Designing a minibinder against antibiotic biosynthesis monooxygenase

The target is antibiotic biosynthesis monooxygenase from Planctomycetota.

Target sequence: MICLTILLTAKNEADVPRLRDLLAEAMRSSRAEPGCLRFDVYHSTAEPRRFTLVEHWADQAAVDAHRLAAAYTTIYKPQVMPLVDREGHPATLLE

Starting binder sequence: SDEEFRRLFEKRFIQFLQYVRRNNFSPEQAEKAFRAFWENFIEVYEERLEREREESGGGSGSSSQ

Predicted structure:
Amino acid sequence: MICLTILLTAKNEADVPRLRDLLAEAMRSSRAEPGCLRFDVYHSTAEPRRFTLVEHWADQAAVDAHRLAAAYTTIYKPQVMPLVDREGHPATLLE
Amino acid sequence: SDEEFRRLFEKRFIQFLQYVRRNNFSPEQAEKAFRAFWENFIEVYEERLEREREESGGGSGSSSQ
């Protein structure tokens, strides 16, 4: 299982409503992908510009497939990424 | 394998076109999205080749001698 936590911070607070809609659509589409075990997006209640993504993928093939999926290539990369600073945290889930 | 990766690309490209059509992308939106798709394909392909090279023995033992 591949686990990824991503912290996104909007560069401009004015973009937060748009980012919320885009990330919610990307979340719903990603959850439907084969090999997606978890895709959750949290909007911080303490810092309005901040979103946290928690992703679980079955294997590297699922991650590769996700990076080619419509949600990634039409929403996340061209529309979300230009509006945010991104910090990715690959991890293992503690048991 | 190269064949499995090619089939993934074809499947994802068809899904990409369907998404663009369903959401009524303008030509400008479609071009931007396709550019992102192609860039990601190249990145994933190159990373896959690198992983396969590393898994097949991290360089030949003979060539490292």

All structures and binding effects here are computed, and none was measured in an experiment.

What do p.Asn23His and p.Glu47Val do to the starting binder? They are predicted to impair binding. The swaps sit in its first and second helices, respectively, but neither version docks reliably, so contacts offer no explanation. The start remains the baseline.

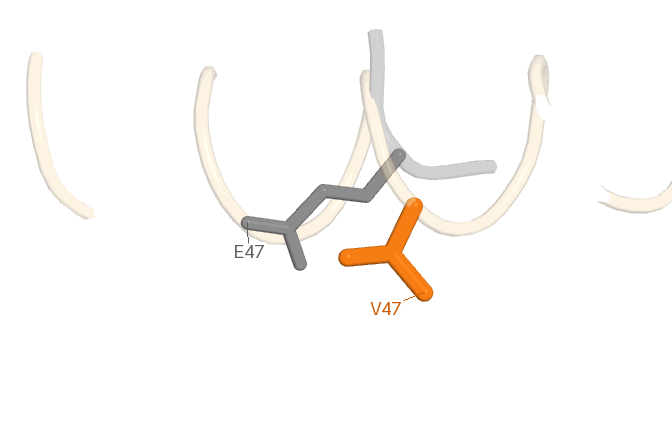
The p.Glu47Val swap, with no target residue near enough to draw; close-ups show old side chains gray, new ones orange and target residues blue. In every panel, a dashed line is a polar contact in that particular model; a bond that most other predictions lack is treated as absent in the text.

How does a mutant with p.Arg12Met, p.Phe41Glu and p.Arg51Gly fare? It is predicted to bind more weakly. Glycine may loosen the second helix, but without a dependable pose that is only a guess.

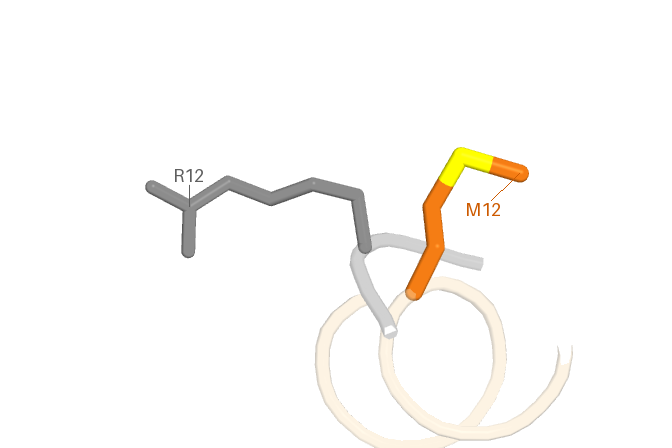
The p.Arg12Met swap, with no target residue close enough to show.

What about p.Phe37Arg with p.Val44Met, both in the second helix? The pair is predicted to be deleterious. Placement on the target is still uncertain, leaving the cause unknown.

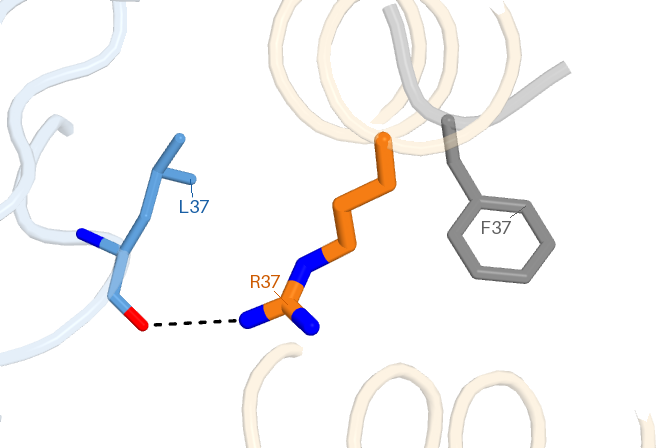
The p.Phe37Arg swap near target Leu37, with the old binder overlaid on the new pose.

What happens with p.Ala33Ser alone? It is predicted to boost binding greatly and becomes the baseline. A well-defined pose now appears, with Ser33 of the binder's second helix resting against target Thr74. A small polar side chain plausibly suits this threonine, although that contact hardly explains so large a gain.

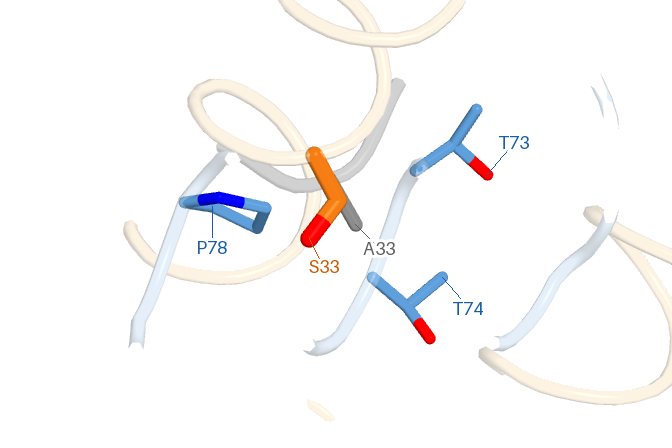
The p.Ala33Ser swap beside target Thr73, Thr74 and Pro78.

How do p.Glu43Arg and p.Glu47Arg affect the second helix's binding? They are predicted to diminish it sharply. Both glutamates form salt bridges with target Arg67 in the baseline, though Glu47 also lies near the like-charged target Asp64. The mutant has no reliable pose, probably because reversing both charges turns attraction to Arg67 into repulsion.

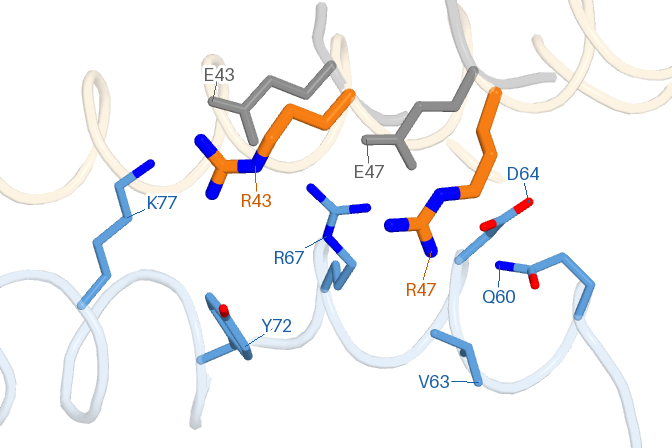
The p.Glu43Arg and p.Glu47Arg swaps laid onto the earlier pose, near target Asp64, Arg67 and Lys77.

What follows from p.Leu8Met with p.Asn40Ser? The mutant is predicted to bind more tightly, and both swaps are kept. In the first helix, flexible Met8 retains leucine's contacts with target Ala65 and Leu68 and also reaches Asp64. In the second, Ser40 keeps the hydrogen bond to the target's Arg67 backbone but gives up asparagine's contacts with Tyr72 and Lys77.

Elsewhere, binder Phe16 gains target Thr73 and binder Ala36 gains target Pro78, while binder Glu39 loses its salt bridge to Lys77. The helices may be settling more snugly, but neither swap can claim the credit alone.

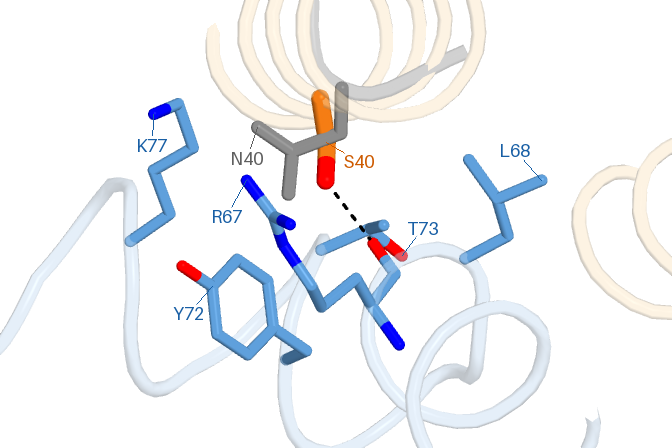
The p.Asn40Ser swap among target Arg67, Tyr72 and Lys77.

What is the effect of p.Gly61Pro and p.Gln65Asn in the binder's tail? They are predicted to be neutral, so the baseline stands. Position 61 makes no lasting contact either way. Asn65 gains a hydrogen bond to target Glu55, with no evident benefit.

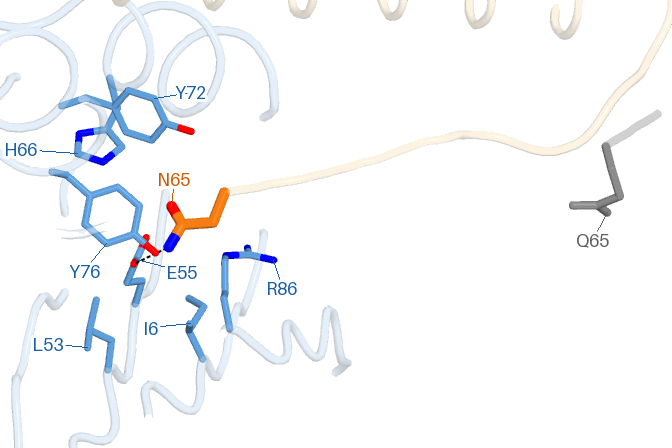
The p.Gln65Asn swap in overlaid binders, near target Glu55, His66 and Arg86.

And p.Gln65Asn by itself? This too is predicted to be neutral and is set aside. Neither amide holds on to the target here, suggesting a mobile tail.

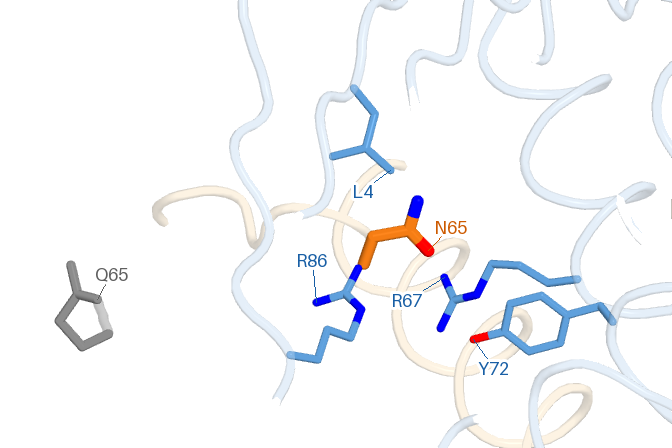
The p.Gln65Asn swap in overlaid binders, near target Leu4, Arg67 and Arg86.

How does the binder respond to p.Phe16Met, p.Glu43Pro and p.Glu47Ile? The combination is predicted to be strongly deleterious. In the baseline, first-helix Phe16 lies against target Thr73 and Thr74, Glu43 pairs with target Arg67 and Lys77, and Glu47 pairs with Arg67. The mutant no longer docks convincingly. Removing both acids and putting proline inside a helix are each plausible causes.

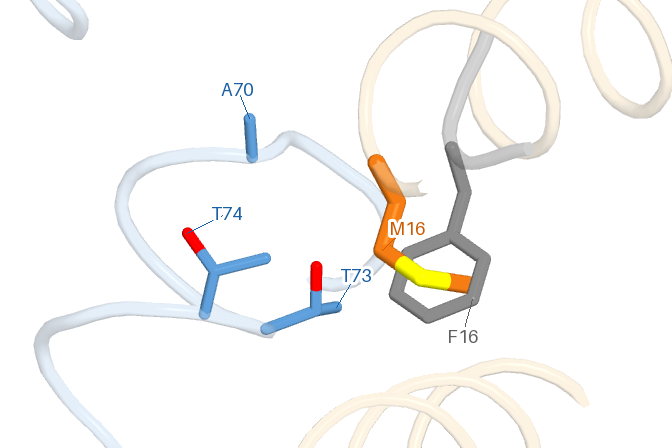
The p.Phe16Met swap near target Ala70, Thr73 and Thr74.

What comes of p.Glu39Leu and p.Glu47Leu in the second helix? They are predicted to impair binding severely. Leu39 leans on target Lys77, which Glu39 only grazes, but Leu47 cannot form the salt bridge to target Arg67. Binder Met8 also loses target Leu68, and binder Arg12 loses target Ala69 and its hydrogen bond to Ala65. The added nonpolar contact seems a poor trade for these.

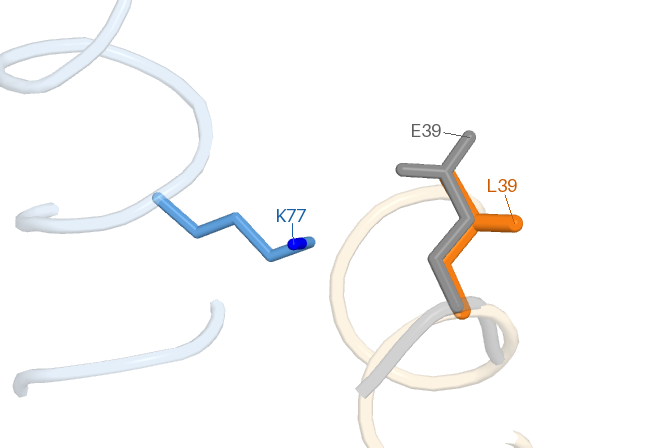
The p.Glu39Leu swap beside target Lys77.

What does p.Arg12Ile do in the first helix? It is predicted to diminish binding. Arginine stretches along target Ala65, Leu68 and Ala69 and hydrogen-bonds to the Ala65 backbone. Isoleucine touches only Leu68, which binder Met8 now loses. This single swap suggests that arginine's reach and polar tip both count.

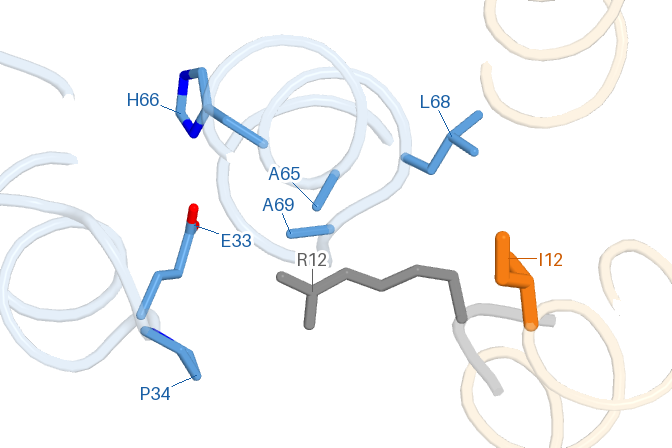
The p.Arg12Ile swap near target Ala65, Leu68 and Ala69.

Where do p.Ala36Val and p.Glu39Asp lead? This second-helix mutant is predicted to bind more weakly. Val36 meets target Thr73, Lys77 and Pro78 just as alanine does, and Asp39 still only brushes Lys77. Binder Gln65 gains a backbone hydrogen bond to target Arg86, but binder Phe16 and Tyr19 lose contacts with target Thr73, Thr74 and Ala70. The bulkier valine may wedge the first helix away.

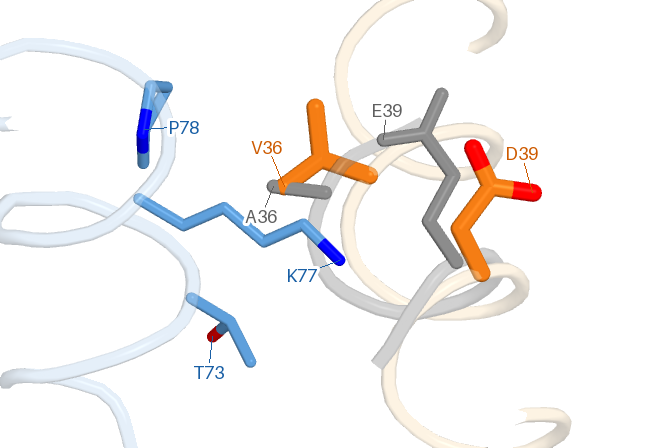
The p.Ala36Val and p.Glu39Asp swaps beside target Thr73, Lys77 and Pro78.

How do p.Ser40Asn and p.Glu47Lys fare together? They are predicted to be highly deleterious. Asn40 keeps the backbone bond to target Arg67 and regains Tyr72 and Lys77, while Lys47 replaces a salt bridge with a positive charge beside Arg67. Target Lys77 switches its salt bridge from binder Glu43 to Glu39, binder Ala36 loses target Pro78, and binder Tyr19 bonds to target Glu25. An earlier baseline docks well with Asn40, so charge repulsion is the likelier main cause.

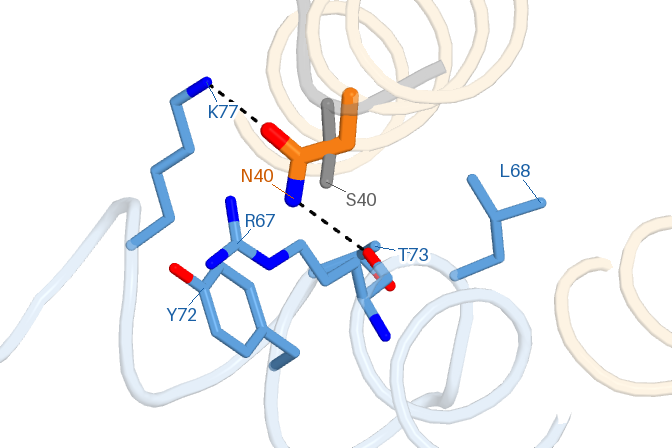
The p.Ser40Asn swap among target Arg67, Tyr72 and Lys77.

What results from p.Phe16Leu, p.Tyr19His and p.Gln65Asn? The mutant is predicted to improve binding and becomes the baseline. In the first helix, Leu16 only skims target Thr73 and Thr74, while His19 preserves tyrosine's contacts with target Ala70 and Thr74. Asn65 stays free of the target. Its earlier neutrality points to the smaller helix residues, though the contacts do not explain the gain.

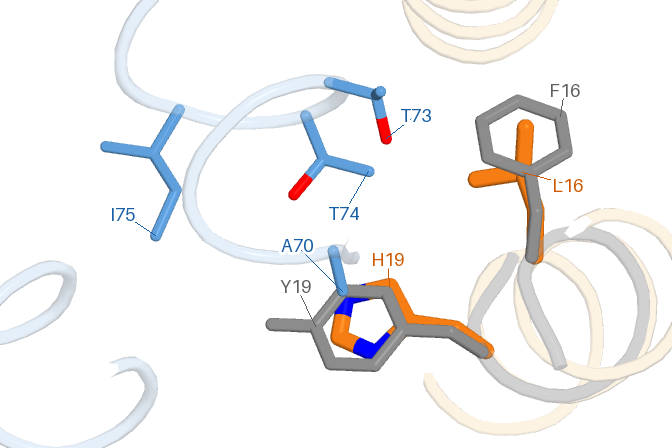
The p.Tyr19His and p.Phe16Leu swaps near target Ala70, Thr73 and Thr74.

What happens with p.Ser33Asn and p.Glu47Leu? Binding is predicted to diminish steeply. The pose becomes uncertain, leaving neither Ser33's contact with target Thr74 nor Glu47's salt bridge to target Arg67. Asparagine may crowd the threonine, but Leu47 also appears in an earlier poor mutant and could be responsible.

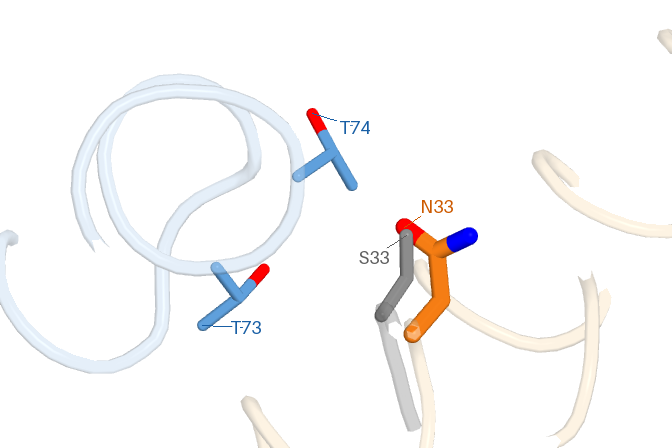
The p.Ser33Asn swap near target Thr73 and Thr74.

What about p.Arg12Asn with p.Val44Ala? The mutant is predicted to bind much more weakly. Like isoleucine, Asn12 keeps only target Leu68 and loses the backbone hydrogen bond. Valine in the second helix covers target Asp64 and Arg67, whereas alanine scarcely reaches Arg67. Binder Met8 and Ala36 also lose contacts, while Glu39 and Ser40 gain some. Both replacements seem too short for their sites.

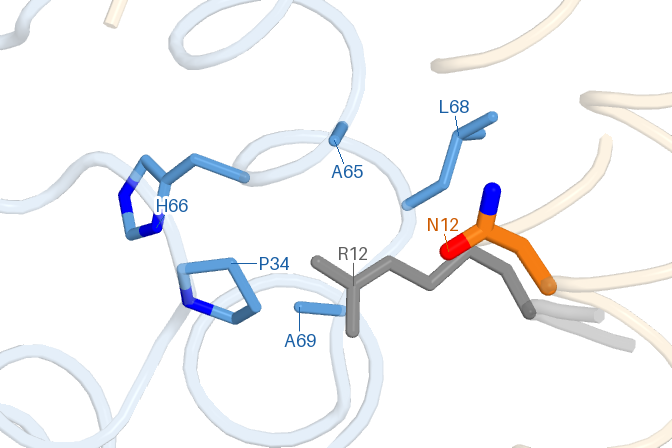
The p.Arg12Asn swap near target Ala65, Leu68 and Ala69.

How do p.Phe41Ala and p.Ser64Asn change things? They are predicted to be beneficial, and both are kept. In the second helix, Ala41 gives up most of phenylalanine's contact with target Leu68. In the tail, Asn64 gains a hydrogen bond to target Arg67 through backbone, where serine has no steady partner. Binder Arg48 also forms a salt bridge with target Asp64. Removing the ring may let the helix shift, but the swaps are not tested separately.

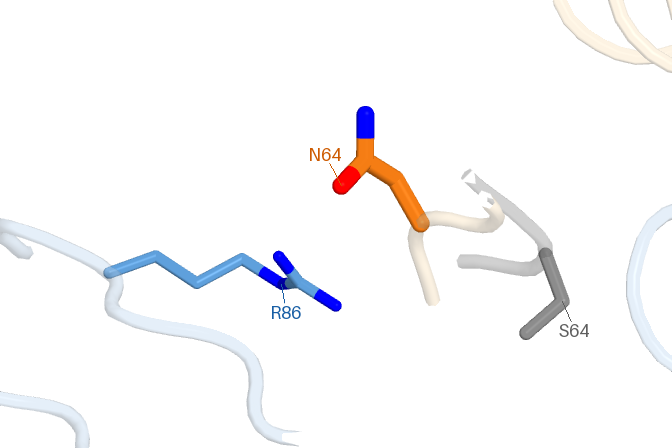
The p.Ser64Asn swap in overlaid binders, near target Arg86.

This mutant is the best overall, with a well-defined modelled interface, and is predicted to bind far more tightly than the start. It carries p.Leu8Met, p.Phe16Leu, p.Tyr19His, p.Ala33Ser, p.Asn40Ser, p.Phe41Ala, p.Ser64Asn and p.Gln65Asn.

Final binder sequence: SDEEFRRMFEKRFIQLLQHVRRNNFSPEQAEKSFRAFWESAIEVYEERLEREREESGGGSGSSNN

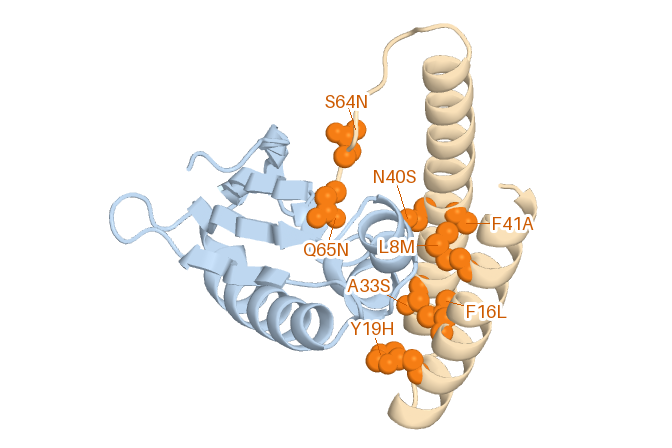
The final complex, with the target pale blue, the binder pale orange and side chains that differ from the start as orange spheres.

The predictions favor a binder that matches the charges on the target's helical face. Binder Glu43 and Glu47 meet target Arg67, Glu43 also meets Lys77, and binder Arg48 and Arg51 meet target Asp64. Around target Ala65 and Leu68, they favor long side chains, binder Met8 and the hydrogen-bonding Arg12, with Phe37 and Val44 supplying nonpolar contact nearby. Small residues suit the close approaches: binder Ser33 at target Thr74, Ala36 at Pro78 and Ser40 at the Arg67 backbone. Large aromatics appear dispensable at binder positions 16 and 41, and the tail's contribution is uncertain.

The predictions argue against shortening binder Arg12 and, more tentatively, against enlarging positions 33 and 36 or shrinking 44. Above all, they favor keeping an acid at binder position 47: it is never swapped alone, but every mutant that replaces it is predicted to bind more weakly.